# Reshaping a minibinder for a Streptomyces NmrA-like protein

A tryptophan, with its broad aromatic ring, is the landmark of this site on an NmrA-like domain-containing protein from Streptomyces. It sits in a helix, near a target strand and several arginine-bearing loops. Every structure and binding effect described here is computed, not measured.

Target sequence: MSTRSFENLYALAPQPTRLPDGREGLLFALPLGKDGRWPLIALDDIAFFARHQLDHWNDWGGRTLRIAAEALTDDQIAAAFERTTGVPSAYQAVDLDDFSRSLPGIGHDLAAMFAFFQDRDLLSRDRDLPALHPELATFSDWLTTTGWDGTAAG

Starting binder: RRRRRVRVERLPDDDDDLALYAFMHDGRLYVAVYLPFGPRPRVVAVFELDDDGRLRLVEQSPPRLA

The predicted pose of the binder on its target:
């Protein structure tokens, strides 16, 4: 599926551990660098916009709609998870080469993606997506709706 | 042309976000899910609007998972 969905976190789930502040919690370890942002959206919202374009063919035929709900740093992912779920969460800076080796099969492609995000200030250039889709989910909304507890799906 | 593969028209160069491109081919309606940036711009998935009014996956980039 798309590498831009929140559901990718099922495959990149945080690790249960004792956090640096002493609490038991979840450690998010993604190689976004200091300021890299991951543009993300729920799979259900991708489906919504795909259907919207076809239902409104006179407006959208032969045209592109760029979509993202949020562009999130490691810090923002962990903070939003803790705020939404109440589970203590932190992030850890991860080296791109170490990350690539830790996920045989997909690690090389994901590391190339994350390296791209590290080198760019990627902000959503969405049109007024909430006007088209008032129920567009933030990461916190998606966590609330799915009830995802931070464990790998699998 | 393969039955499950649809040729996608050239997608725009403006590349910051996941892109959806609505197009028609051989009288049928499609949406391409497109990743415009990274090492190479690529189509990730193509959905077809079928005769029942449902979106069907008709092409997907090969998964890189083991």
């Amino acid at each position: 599926m798309s590498t831009r969905s929140f559901e990718n976190l099922y495959a990149l789930a945080p690790q249960p551990t004792r956090l640096p502040d002493g609490r038991e919690g979840l450690l998010f370890a993604l190689p976004l660098g200091k300021d890299g942002r991951w543009p993300l959206i729920a799979l259900d919202d991708i489906a919504f916009f795909a259907r919207h374009q076809l239902d409104h063919w006179n407006d959208w035929g032969g045209r592109t709609l760029r979509i993202a709900a949020e562009a999130l740093t490691d810090d923002q992912i962990a903070a939003a998870f803790e705020r939404t779920t109440g589970v203590p969460s932190a992030y850890q800076a991860v080296d791109l080469d170490d990350f690539s080796r830790s996920l045989p099969g997909i690690g090389h492609d994901l590391a190339a993606m994350f390296a791209f995000f590290q080198d760019r200030d990627l902000l959503s250039r969405d049109r007024d997506l909430p006007a088209l889709h008032p129920e567009l989910a933030t990461f916190s909304d998606w966590l609330t709706t799915t009830g995802w507890d931070g464990t790998a799906a699998g | 042309r393969r039955r499950r593969r649809v040729r996608v028209e050239r997608l725009p160069d403006d590349d910051d976000d996941l892109a959806l491109y609505a197009f028609m081919h051989d009288g049928r309606l499609y949406v391409a899910v497109y990743l415009p940036f990274g090492p190479r711009p690529r189509v990730v998935a193509v959905f077809e609007l079928d005769d029942d009014g449902r979106l069907r996956l008709v092409e997907q980039s090969p998964p890189r998972l083991a």

All mutations are in the 66-residue binder. Each mutant is built on and compared with the baseline, the best design so far.

## 1. D14Q, V31I, L55G

What happens with D14Q in a loop, V31I in strand 2 and L55G in strand 4?

Prediction: A large loss, with no reliable complex. In the baseline, D14 forms a salt bridge with target R125, V31 packs against target A50 and L54, and L55 against target A50 and R51. Losing a charge, adding bulk or removing a side chain could each contribute.

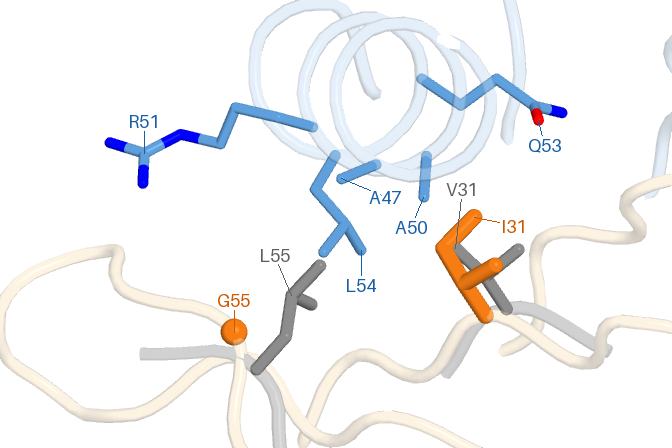
V31I and L55G near target A50, R51 and L54, with old side chains gray, new ones orange and target residues blue. Throughout, dashed lines are the polar contacts of just the one model drawn; some don't hold up in repeat predictions, and the text doesn't count them.

## 2. L18R, Y21P, A66V

How does strand 1 take L18R and Y21P, alongside A66V at the tail?

Prediction: The mutant is expected to reduce affinity sharply and has no dependable pose. Baseline L18 packs against target R4, I46 and I67, and Y21 against target G62 and R63. Their strand hydrogen-bonds to the target's backbone, a pairing proline may disrupt.

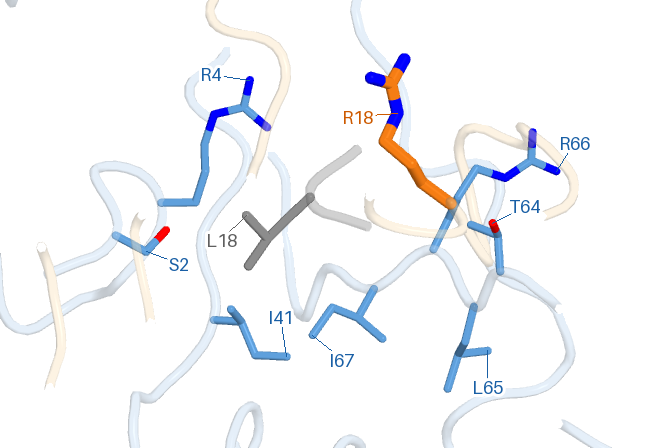
L18R overlaid on the baseline pose, near target R4, R66 and I67.

## 3. D16G, L18R, F37I

What if L18R comes with the loop mutations D16G and F37I?

Prediction: Predicted binding is reduced. The pose shifts, and G16 loses the aspartate's salt bridges to target R120 and R125. R18 only grazes target R4 and R66, giving up the leucine's packing and its backbone bond to target I67. I37 loses a faint contact with target R4.

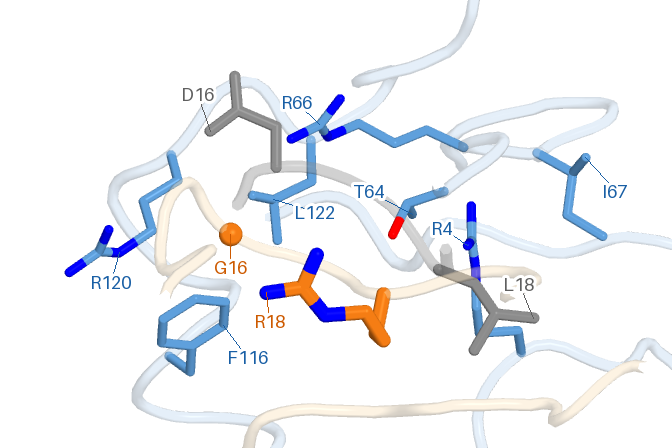
L18R and D16G near target R4, R66, I67 and R120.

## 4. L65N, A66V

Do the tail mutations L65N and A66V matter?

Prediction: They are predicted to be tolerated, without displacing the baseline. N65 loses the leucine's packing on target I106, and V66 brushes target D109, while binder D15 and D16 gain contacts with target R66 and L122, respectively. The tail's hydrophobic contact seems dispensable.

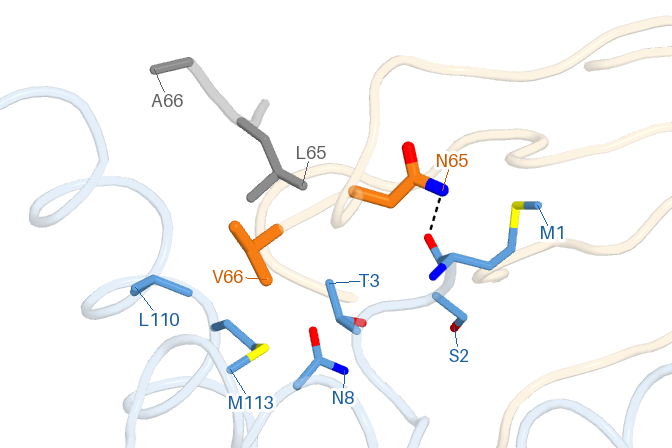
L65N and A66V near target L110 and M113, with the old binder overlaid on the new pose.

## 5. A19S, Y30M, L55H

What follows from the strand mutations A19S, Y30M and L55H?

Prediction: The set is predicted to be severely damaging, leaving no credible pose. Baseline A19 and Y30 hardly reach the target, whereas L55 rests on target A50 and R51. A polar ring may suit that spot poorly, though the other mutations could disturb the binder's sheet.

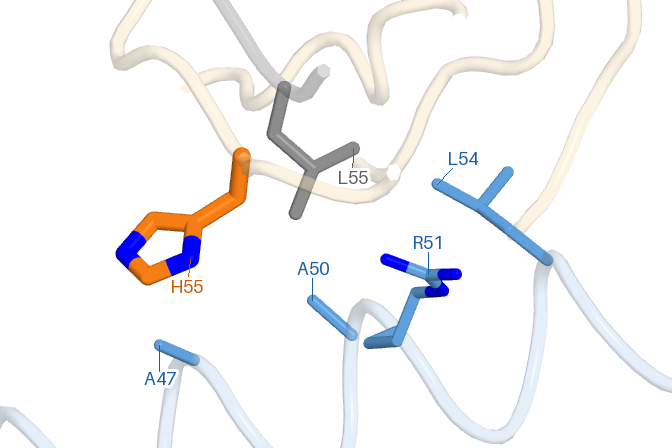
L55H near target A47, A50, R51 and L54.

## 6. D16G, L18R, L29R

How do D16G and L18R fare with L29R in strand 2?

Prediction: A large gain, and this mutant becomes the baseline. R29 keeps the leucine's packing on target W57 but not on target L54, and arginine can lie favorably against an aromatic ring. Binder Y21, A22 and V31 gain contacts with target T64, W60 and Q53, respectively.

Yet G16 loses the salt bridges, and R18 sits near the like-charged target R66, so the contacts explain the gain only partly. Comparison with mutant 3 suggests that L29R, keeping F37, or both make the difference.

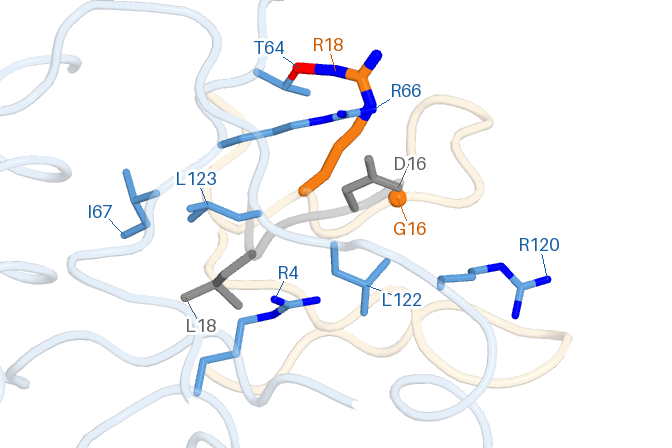
L18R and D16G near target R4, R66, R120 and L122.

## 7. R29M, L49H

What about R29M, paired with L49H in strand 3?

Prediction: Predicted binding is greatly reduced, and no convincing complex forms. Baseline R29 lies on target W57, and L49 on target R51 and L54. Histidine may cover that leucine poorly, but its effect cannot be separated from that of R29M.

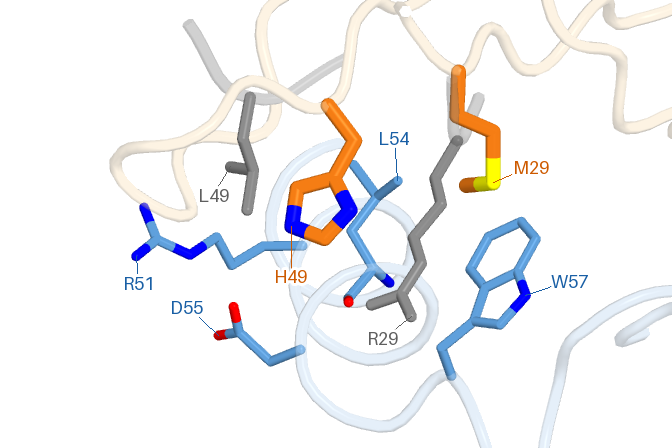
L49H and R29M overlaid on the baseline pose, near target R51, L54 and W57.

## 8. R18A, Y21F, F37Y

Where do R18A, Y21F and F37Y lead?

Prediction: Predicted binding is essentially unchanged, and the baseline stays. A18 removes the like-charge pairing with target R66 and touches target T64. F21 still packs on target G62 and T64, suggesting the hydroxyl is unnecessary. Y37 keeps target M113 and F116, adding target A112 and a hydrogen bond to target T3. Extra contacts need not bring a net gain.

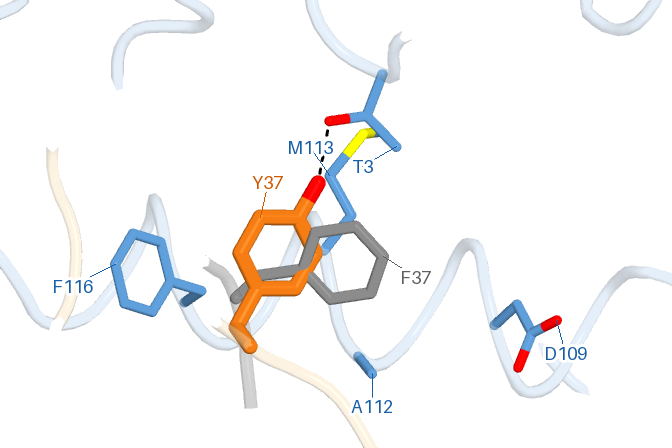
F37Y near target T3, A112, M113 and F116.

## 9. A19Y, V31H

What do the ring-bearing mutations A19Y and V31H do in strands 1 and 2?

Prediction: A steep loss, without a trustworthy pose. Baseline A19 fits against target I67, and V31 against target A50, Q53 and L54. Either ring may crowd a space that suits a small side chain.

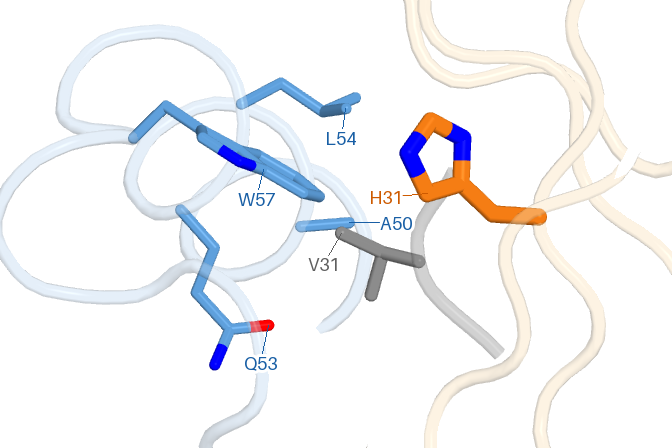
V31H overlaid on the baseline pose, near target A50, Q53 and L54.

## 10. D17R, Y21D, A22S

How does the binder respond to D17R in a loop, with Y21D and A22S in strand 1?

Prediction: These are expected to reduce affinity greatly, and no pose is reliable. Baseline D17 contacts target R4 and L122, so arginine could be repelled there. Y21 covers target G62 and T64, while A22 nestles against target Q53, W57 and W60. More polar replacements may weaken that packing.

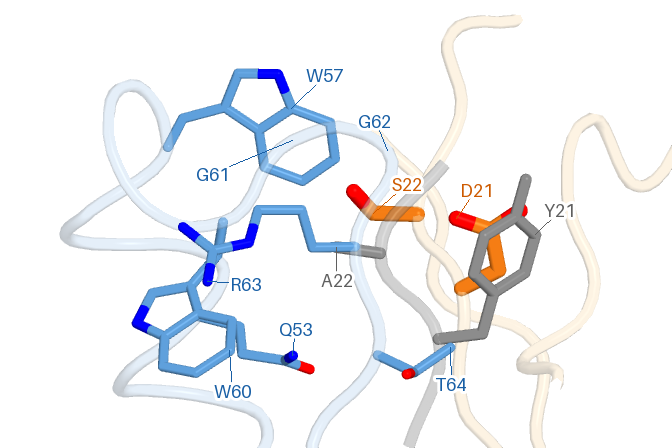
A22S and Y21D overlaid on the baseline pose, near target W57, W60, G62 and T64.

## 11. G16Y, L20M, F37L

What comes of G16Y and F37L in the loops, with L20M in strand 1?

Prediction: The trio is predicted to be tolerated but is not carried forward. M20 retains the leucine's packing on target F49, L65 and I67 and its backbone bond, and adds target A50. This pocket apparently accepts either flexible hydrophobic side chain. Y16 reaches target F116, while L37 trades target M113 and F116 for D109 and A112.

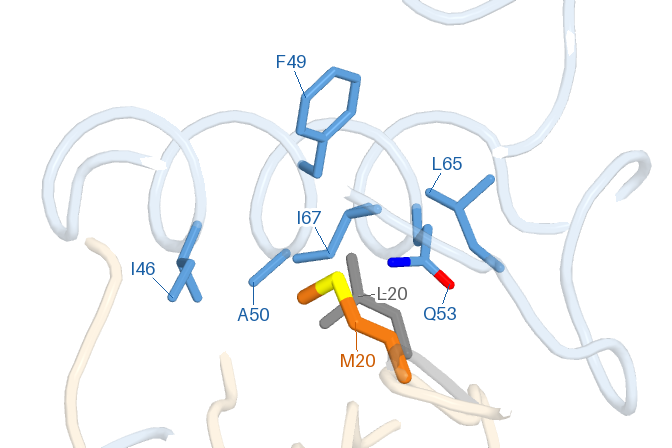
L20M near target F49, A50, L65 and I67.

## 12. D14N, F37V

What is the effect of the loop mutations D14N and F37V?

Prediction: The pair is predicted to be advantageous and joins the baseline. N14 packs against target R66 in place of a salt bridge, and V37 keeps target F116 but releases M113. Binder D17 gains a backbone hydrogen bond to target R4, and binder R18 bonds to the backbone of target T3 and R4. These new bonds may explain the gain, though neither mutation is isolated.

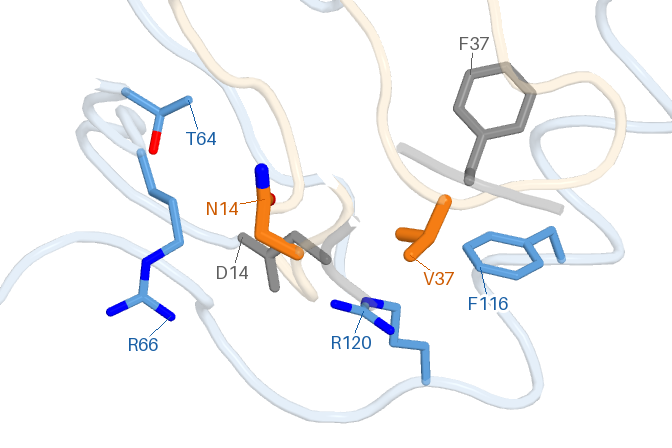
F37V and D14N near target R66 and F116, with the old binder overlaid on the new pose.

## 13. P36R, L65N, A66V

What if P36R, in a loop, accompanies L65N and A66V?

Prediction: A heavy loss, with no dependable complex. None of these baseline residues steadily touches the target, so contacts offer no explanation. The tail pair is tolerated in mutant 4, on an earlier baseline, which casts suspicion on losing the loop-stiffening proline.

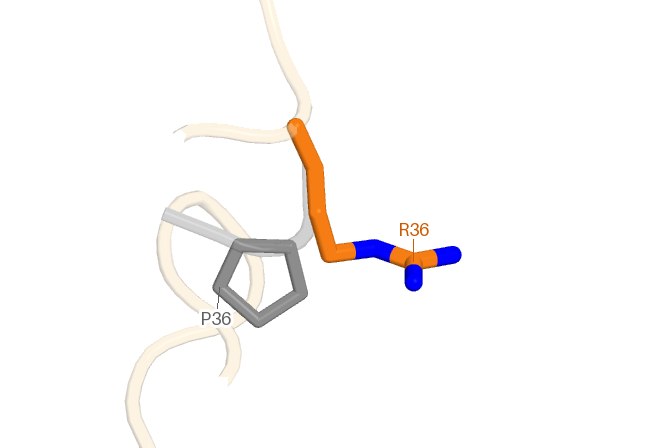
P36R overlaid on the baseline pose, with no target residue close enough to draw.

## 14. V31A, P36R, A66V

How does V31A combine with P36R and A66V?

Prediction: Predicted binding is strongly reduced. A31 still meets target A50 and L54, R36 skims target F116, and V66 stays clear. However, the pose shifts, and binder N14, D17 and R18 lose contacts with target R66, R4 and T3, respectively. An altered loop shape is again plausible.

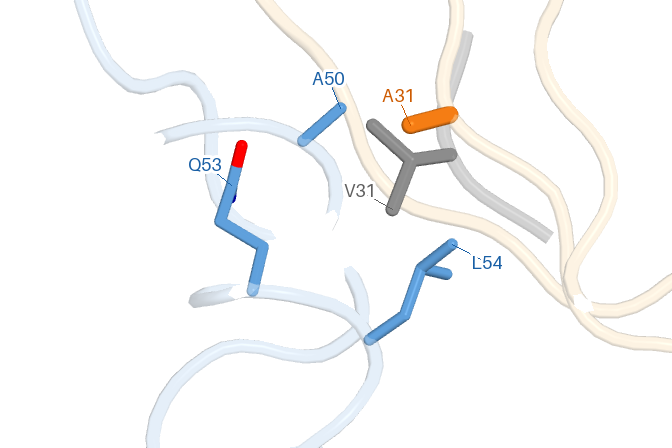
V31A near target A50, Q53 and L54.

## 15. L11P, P39D

What results from L11P and P39D, both in loops?

Prediction: They are expected to reduce affinity. D39 abandons the proline's packing on target A112, M113 and F116, a nonpolar patch probably ill suited to a charge. P11 just brushes target T64, and binder D17 replaces D15 as the salt-bridge partner of target R66.

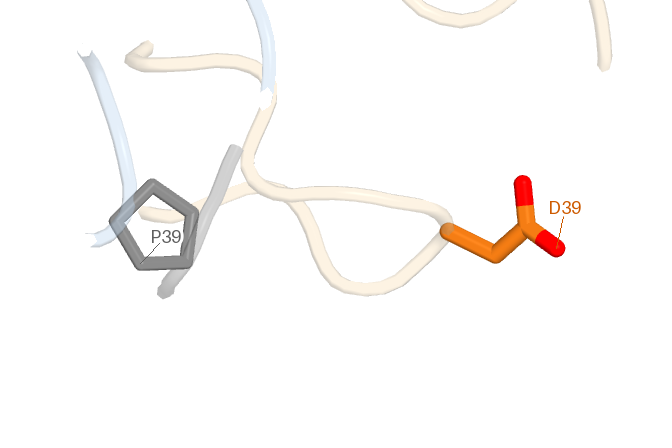
P39D with the old binder overlaid on the new pose and no target residue close enough to draw.

## 16. V31A, R64Y, L65N

And V31A with the tail mutations R64Y and L65N?

Prediction: The combination is predicted to be damaging. Neither tail position steadily contacts the target before or after. A31 keeps target A50 and L54 but may fill the space less well than valine. Binder D17 also loses its backbone bond to target R4.

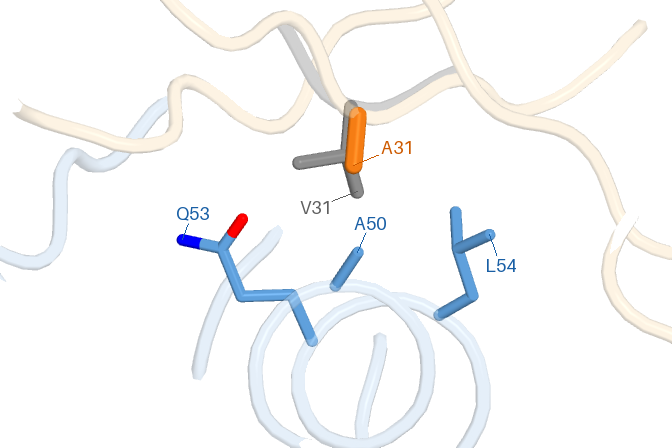
V31A beside target A50, Q53 and L54.

## 17. R29H, Y34W

How does strand 2 handle R29H and Y34W?

Prediction: A large loss. H29 still packs on target W57, so touching that ring is apparently not enough. W34 loses a faint contact with target T64, while binder N14, R18 and V37 lose contacts with target R66, T3 and F116, respectively. Either mutation could be responsible.

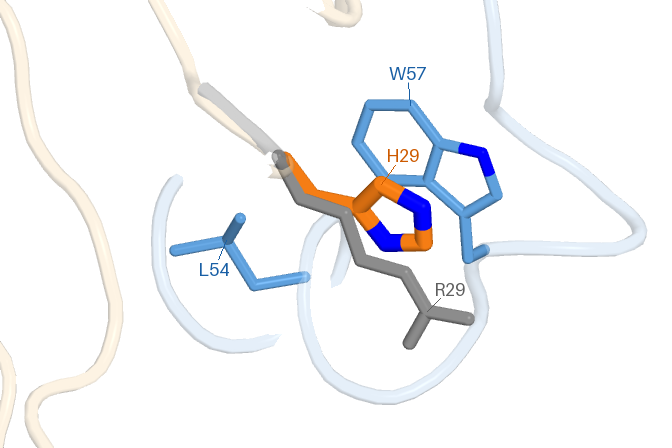
R29H near target L54 and W57.

## What this target wants

Mutant 12 is the best design, carrying D14N, D16G, L18R, L29R and F37V. Its predicted binding is much improved over the start, with a confidently modelled interface.

Final binder: RRRRRVRVERLPDNDGDRALYAFMHDGRRYVAVYLPVGPRPRVVAVFELDDDGRLRLVEQSPPRLA

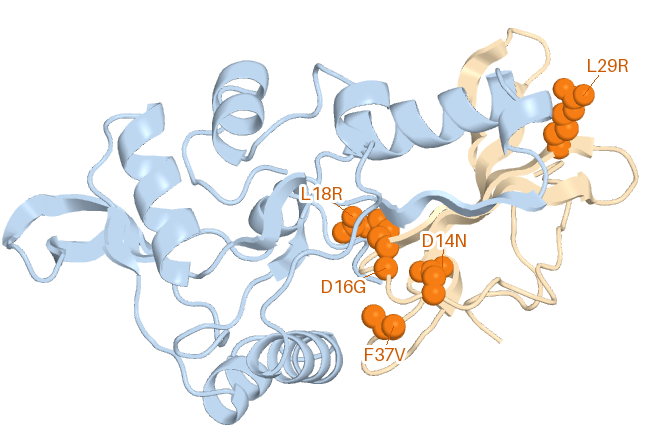
The final complex, with the target pale blue, the binder pale orange and the changed side chains as orange spheres.

The predictions favor a binder strand whose residues 18, 20 and 22 pair with the target backbone at I67, L65 and G62/R63. Along it, they favor leucine or methionine at 20, an aromatic ring at 21 and small side chains at 19 and 22. Binder R18 adds hydrogen bonds, although alanine is tolerated in one combination.

Against the target helix carrying A50 and L54, the favored binder residues are V31, L49 and L55, with R29 on target W57. Binder P39 and a largely nonpolar residue at 37 cover the patch around target F116, while binder D15 and D17 complement target R66 and R120.

Since mutations are tested in groups, the cautions are inferences. The predictions argue against proline or aspartate at binder position 21, bulky rings at 19 or 31, polar replacements at 49 or 55, and giving up R29, P36 or P39.